Researcher: The target is ATP synthase subunit delta from Staphylococcus carnosus: MAIIAKKYAQALYETSLDKDVLDLMYDEFAAVDEAVIPNQDKLKAFDSDPKNIAEDRNSLVESAFKGINEYLKNMLFVMAENRHLSILPEVFKAFEGLYNQYYNQDFATVESVHELSQDELDKVGEALIQRTGLSKLIITNVINKSLIGGIRAKVGTKVFDGSIQNDLAQIERKFIRTK

The starting binder is a nanobody: QVQLVESGGGSVQAGGSLRLSCAASGNISSLLFMGWFRQAPGKEREGVAALYSGGSRKYYADSVKGRFTVSLDNAKNTVYLQMNSLKPEDTALYYCAALSKGEMVIVNSPSSYNYWGQGTQVTVSA

Predicted starting complex, target first:
């Protein structure tokens, strides 16, 4: 399923670039993902049910996603015919990875024991940018009081808990003590 | 330049609902984030909810998850905050905020945002 999801995502990404609709595609596919996630178990059952026919699955796509662009809708129809609607969240994750790669960006969650100041978060962000080589980093700070010490960062699918944690912990200690 | 105008504030009893609107105008095609912040009397401004890139990603403060929903109407260039199951602690001045491009964005930090509305008051009585 992971390989199949990557193939759908790659094809959609290439079409999005060819048609100059990458940003529109990302926005609309994210909305599809949001709608699918709470219904994923129902879609798994629907995909697996030998009693439905391709027309039943296509009708679901038509009724649920009326306002999306034609290229995304065409992919959804192919997925419906192949009984792959339930893997849409995996396809979106793969597509989001390609979108982020195109912009040399990623999303990060920074967990800390204490609320970090703007200046402290700026320093954490700088360290993460240097480590990853990204041009843009979008950071959310979340309090996690169960952390043993300092900071845990997740950038995309990569977790910086062992190798980057020493650097982040040093930055945190300096700002907490010197602030 | 980007201009942001909030509306929809008011008074409501606990458990009630309100919908805030933020109409954006000007050079809005460059916006990366739009969101909502709030400031209660005697407190610092805090992030409530935000949207990335036309709604592709949504962010919520833990205190409002499951009760508040942020959304965007691209045709109207308007961001909404639907506030359900309101509590007295939600009483605050609510600000719409926006950010154009930047190398680093801290979603729940007011310092990351370049453009601000004037605010709309929400009052929730017990």
């Amino acid at each position: 399923m992971a390989i199949i999801a990557k193939k759908y995502a790659q094809a959609l990404y290439e079409t999005s670039l060819d048609k100059d609709v990458l940003d529109l595609m990302y926005d609309e596919f994210a909305a599809v993902d949001e709608a699918v996630i709470p219904n994923q178990d129902k879609l798994k059952a629907f995909d697996s049910d030998p009693k439905n026919i391709a027309e039943d699955r296509n009708s679901l796509v038509e009724s649920a996603f009326k306002g999306i662009n034609e290229y995304l809708k065409n992919m959804l129809f192919v997925m419906a015919e192949n009984r792959h609607l339930s893997i849409l969240p995996e396809v979106f994750k793969a597509f989001e990875g390609l979108y982020n790669q195109y912009y040399n960006q990623d999303f990060a969650t920074v967990e800390s024991v204490h609320e970090l100041s703007q200046d402290e978060l700026d320093k954490v962000g700088e360290a993460l940018i240097q480590r990853t080589g990204l041009s843009k980093l979008i950071i959310t700070n979340v309090i996690n009081k169960s952390l043993i010490g300092g900071i845990r960062a997740k950038v995309g699918t990569k977790v910086f808990d062992g190798s980057i944690q020493n650097d982040l912990a040093q930055i945190e200690r300096k700002f907490i003590r010197t602030k | 330049q980007v201009q942001l105008v909030e509306s929809g504030g008011g008074s409501v009893q606990a458990g009630g609902s309100l919908r805030l609107s933020c109409a954006a105008s000007g050079n809005i095609s460059s916006l990366l984030f739009m969101g909502w912040f709030r400031q209660a009397p005697g407190k610092e401004r805090e992030g409530v909810a935000a949207l990335y890139s036309g709604g592709s990603r949504k962010y919520y403060a833990d205190s409002v998850k499951g009760r508040f929903t942020v959304s965007l109407d691209n045709a109207k260039n308007t961001v909404y905050l639907q506030m359900n199951s309101l509590k007295p602690e939600d009483t605050a001045l609510y600000y719409c905020a926006a950010l154009s491009k930047g190398e680093m964005v801290i979603v729940n930090s007011p310092s990351s945002y370049n453009y601000w509305g004037q605010g709309t008051q929400v009052t929730v009585s017990a």

How does it sit?

Modeller: Every structure and binding effect here is computed, not measured. Numbering runs sequentially along each chain. In CDR3, binder E103, V105 and V107 form backbone hydrogen bonds with a target strand at L137 and I139, while binder M104 and I106 lean on the helix containing target L121 and G125. Binder F33 and Y52 cover target I138. In CDR2, R57 and K58 form salt bridges with target E96 and E34.

Researcher: What do G54→P in CDR2 and E103→D and V105→I in CDR3 do together?

Modeller: The design is predicted to bind far better and becomes the parent for the next step. Binder P54 rests on target Y26, where glycine only grazed target D27. Binder D103 and I105 keep their backbone bonds, and the larger I105 reaches target I138. Binder M104 gains target I129, while binder S53 loses its hydrogen bond to target D27. Added nonpolar contact plausibly helps, but no edit can be credited alone.

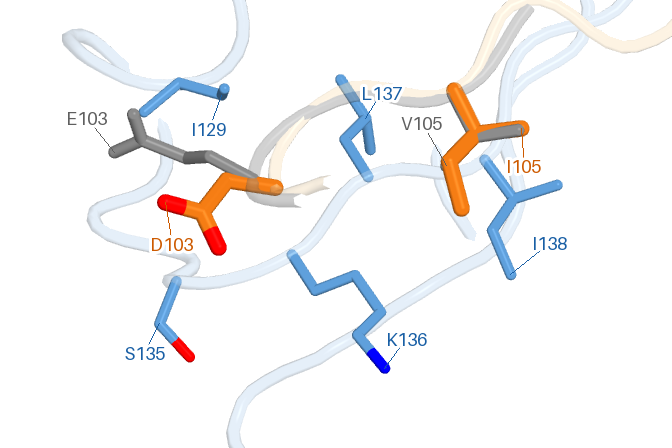
V105→I and E103→D, old side chains gray and new orange, with target residues including L137 and I138 in blue. The close-ups each come from a single predicted structure, whose polar contacts are dashed; the text counts only contacts that most of the models share.

Researcher: And G55→Y in CDR2?

Modeller: It ranks worse, so the parent stays. Glycine lay at the edge of target Y26, D27 and A30; tyrosine merely brushes the latter two. Although binder N108 gains a hydrogen bond to the backbone of target N141, the ring apparently finds no pocket.

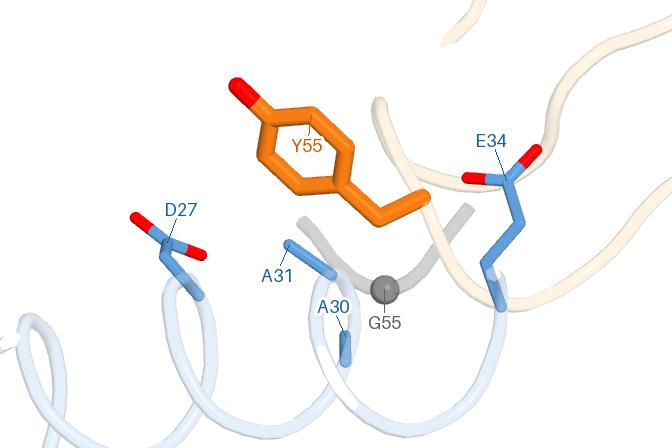
G55→Y near target D27 and A30, with the parent overlaid on the new pose.

Researcher: What about I105→P with I106→E?

Modeller: The pair is predicted to impair binding greatly and is dropped. No reliable placement emerges. In the parent, I105 bonds to the target strand and I106 lies against target L121, D122 and I139. Proline lacks the amide hydrogen for strand pairing, and glutamate would bring negative charge near target D122; either could be responsible.

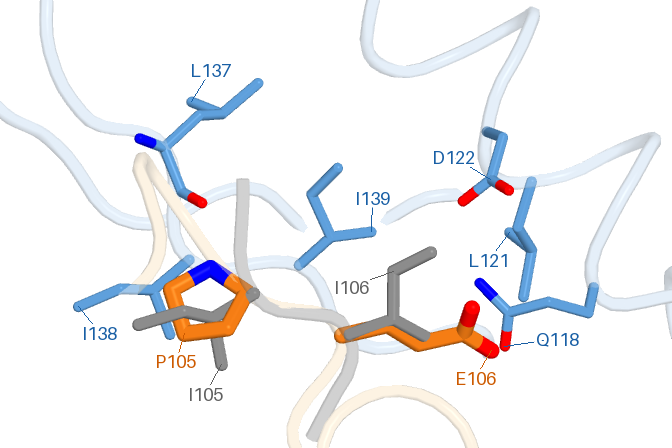
I105→P and I106→E laid onto the parent's pose, near target L121, D122 and I139.

Researcher: How does L32→A in CDR1 fare with G55→A and Y59→F in CDR2?

Modeller: The combination is computed to be unfavorable and is not kept. Binder A32 loses a faint contact with target K136, and binder F59 trades target T140 for F107. Binder A55 meets target Y26, but binder P54 leaves that ring and binder I105 leaves target I138. Those losses may outweigh the gains.

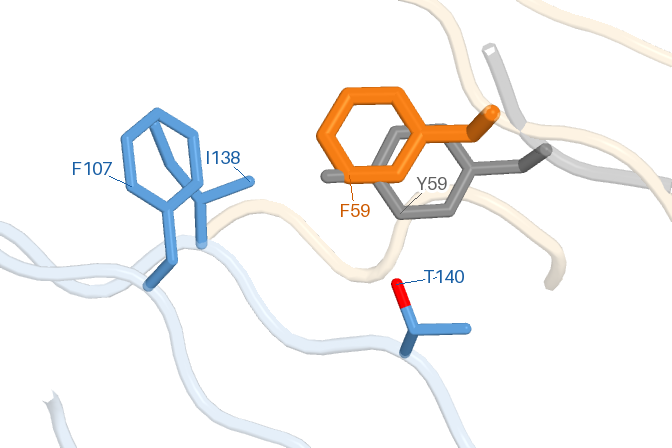
Y59→F with target F107, I138 and T140.

Researcher: What happens with S112→D in CDR3?

Modeller: It is predicted to improve binding, giving a new parent. Neither residue contacts the target steadily at this step. Binder R57 is no longer near the like charge of target K93, but the contacts offer no direct explanation.

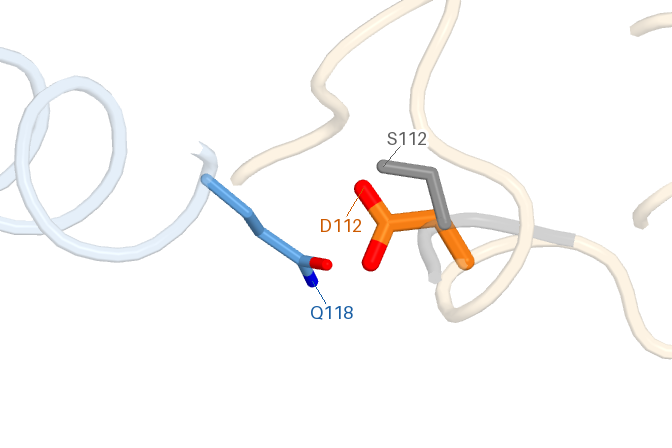
S112→D beside target Q118.

Researcher: And L32→D?

Modeller: That design is predicted to bind worse, so leucine stays. Aspartate turns a glancing contact with target K136 into a salt bridge, yet binder P54 comes off target Y26. An exposed salt bridge often gains little over contact with water, perhaps too little here to repay the lost packing.

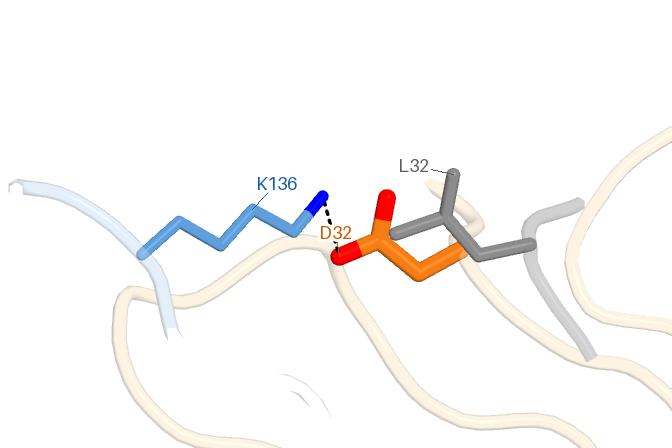
L32→D beside target K136.

Researcher: What about G102→A with I106→T in CDR3?

Modeller: They rank far worse and are discarded. Alanine, like glycine, only skims target K136. Threonine keeps target L121 and I139 but loses D122, while binder N108 and D112 gain hydrogen bonds. A smaller, polar side chain may suit this largely nonpolar patch poorly, or the loop may need glycine's flexibility.

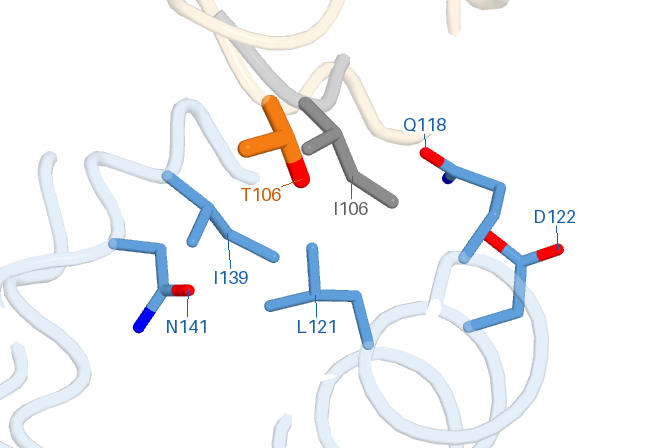
I106→T among target L121, D122 and I139.

Researcher: How do M104→L and I105→L fare?

Modeller: They are predicted to diminish binding sharply, and the parent stands. Binder M104 spanned target D122, G125, E126, I129 and I139, with binder I105 on the strand. The variant has no dependable pose to compare. Possibly binder position 105 prefers the strand-favoring beta branch of valine or isoleucine, but this step cannot separate the edits.

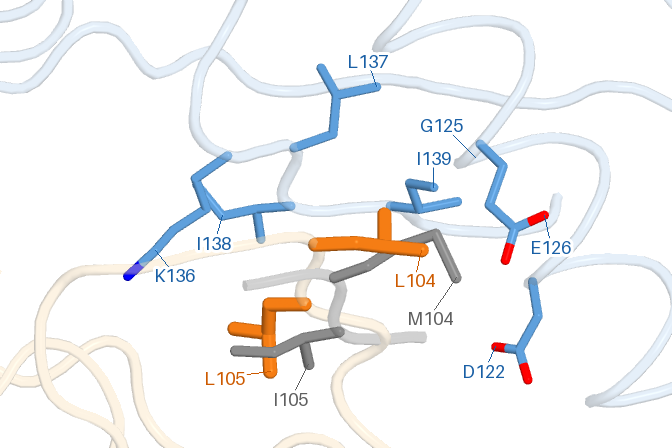
M104→L and I105→L near target G125, E126 and I138.

Researcher: And S53→I in CDR2 with M104→I?

Modeller: This pair is computed to be favorable and enters the parent. Binder I53 just reaches target D27, where serine had no lasting contact. Binder I104 keeps target G125, E126 and I129 but gives up D122 and I139. A less flexible side chain might cost less to hold against the helix, though either edit could supply the gain.

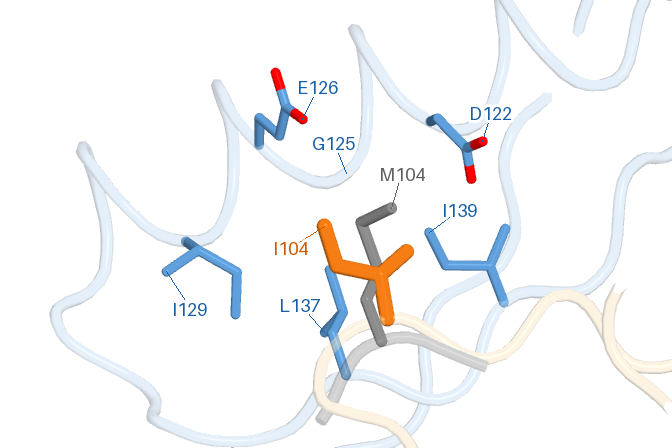
M104→I with target G125, E126 and I129.

Researcher: What does S109→N in CDR3 do?

Modeller: It ranks about the same, so serine remains. Both residues hydrogen-bond to target Q118. Asparagine also lies against it, with no evident benefit.

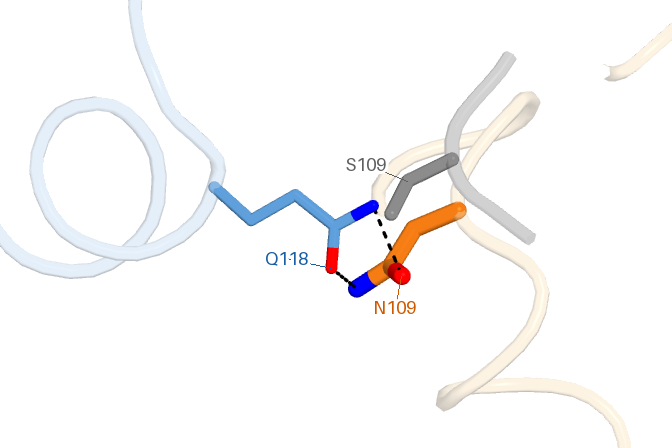
S109→N beside target Q118.

Researcher: What about P54→G with S111→A in CDR3?

Modeller: The variant is predicted to bind far worse and is set aside. Glycine only grazes target Y26, where proline sat firmly, and alanine loses serine's light contact with target Q118. Binder Y52 also leaves target I138, and binder I106 leaves target D122. A looser CDR2 could unsettle the interface, although S111→A may contribute.

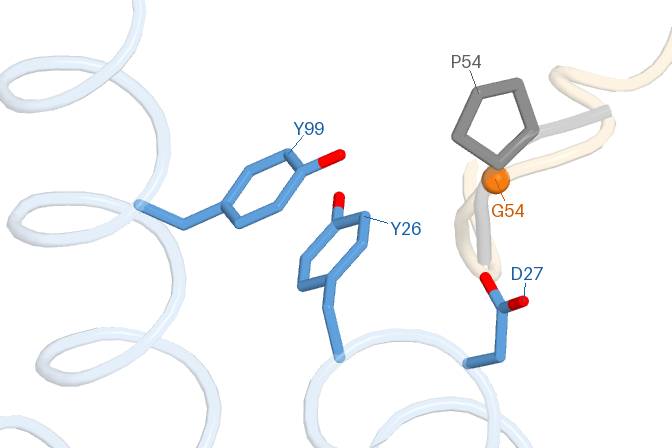
P54→G near target Y26, D27 and Y99.

Researcher: And P54→I alone?

Modeller: It is computed to be strongly unfavorable, so proline stays. Both residues rest on target Y26, so the contacts do not explain the difference. Proline's ring shape or backbone restraint probably matters beyond its nonpolar surface.

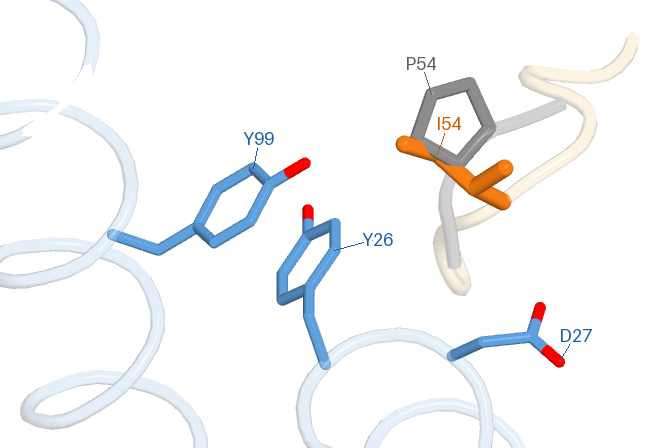
P54→I near target Y26, D27 and Y99.

Researcher: How does Y52→M fare with I105→P?

Modeller: It ranks far worse and is rejected, its placement uncertain. The parent's Y52 hydrogen-bonds to target Q105 and lies against target F107 and I138. Methionine has neither the hydroxyl nor the ring, and proline again would remove a backbone donor facing the strand. Their shares of the loss are unknown.

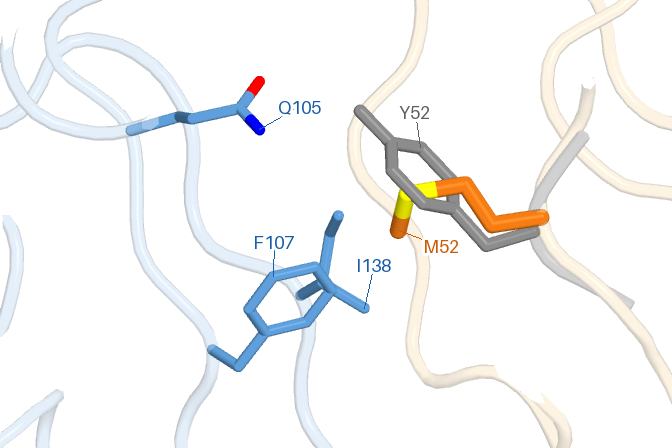
Y52→M laid onto the parent's pose, with target Q105, F107 and I138.

Researcher: What happens with S56→G in CDR2?

Modeller: It is predicted to boost binding and is carried forward. Neither residue holds a target contact, so the effect is presumably indirect. Glycine may let the loop turn more comfortably.

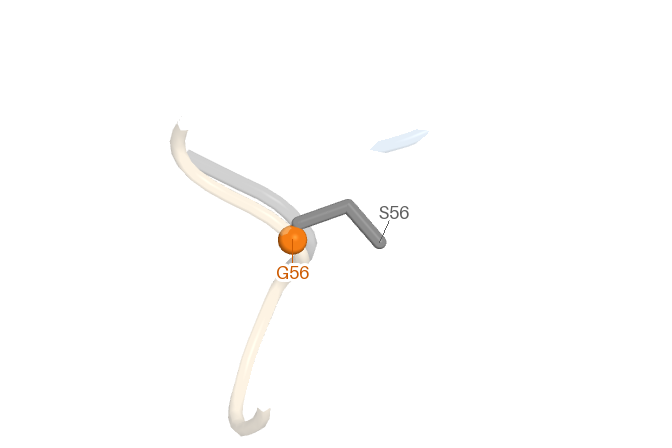
S56→G, with no target residue close enough to draw.

Researcher: And G55→N?

Modeller: This edit is predicted to impair binding severely, leaving the parent unchanged. Binder G55 makes a backbone hydrogen bond to target D27, whereas the variant cannot be placed with confidence. Designs with tyrosine or alanine here also ranked worse, the latter alongside other edits, suggesting tight space or a backbone shape suited to glycine.

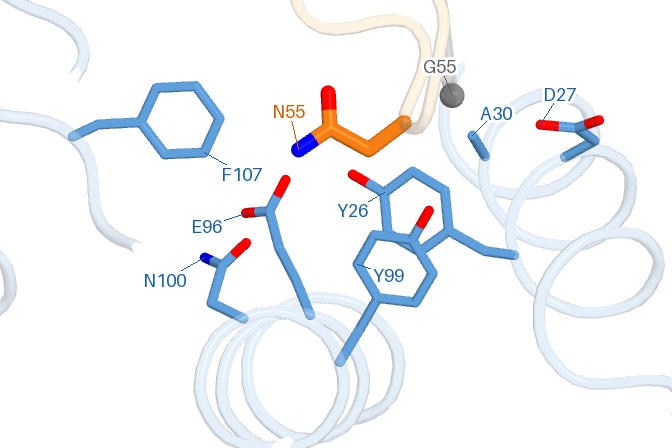
G55→N near target Y26, D27 and A30.

Researcher: Which design is best overall?

Modeller: The one carrying S53→I, G54→P, S56→G, E103→D, M104→I, V105→I and S112→D: QVQLVESGGGSVQAGGSLRLSCAASGNISSLLFMGWFRQAPGKEREGVAALYIPGGRKYYADSVKGRFTVSLDNAKNTVYLQMNSLKPEDTALYYCAALSKGDIIIVNSPSDYNYWGQGTQVTVSA

It ranks far better than the start, and its interface is predicted with confidence.

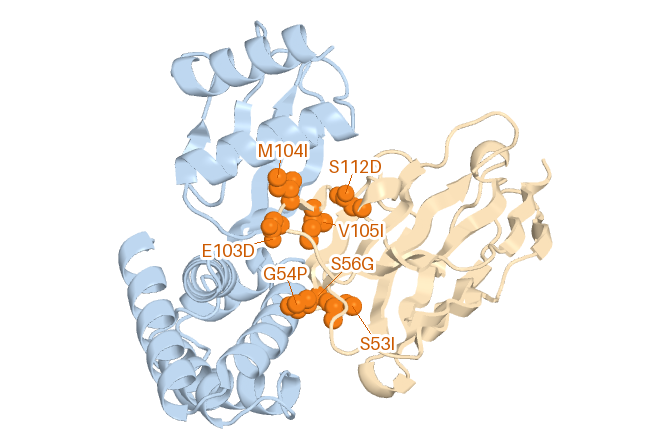
The final complex, target pale blue and binder pale orange, with side chains that differ from the start as orange spheres.

Researcher: What does this target want from a binder?

Modeller: The predictions favor a CDR3 whose positions 103, 105 and 107 pair their backbone with target L137 and I139. Branched nonpolar side chains accompany that pairing: binder I104 and I106 on the helix, and binder I105 on target I138. Polar binder S109, S111 and D112 hydrogen-bond to target Q118.

In CDR2, they favor aromatic Y52 against target F107 and I138, and proline at 54 on target Y26, followed by two glycines. Positive binder R57 and K58 meet target E96 and E34, though neither was varied.

They disfavor replacing binder P54 or G55, or putting aspartate at 32 despite its salt bridge. Proline at binder position 105, leucines at both 104 and 105, and polar residues at 106 also look worth avoiding, though that evidence comes only from combined edits.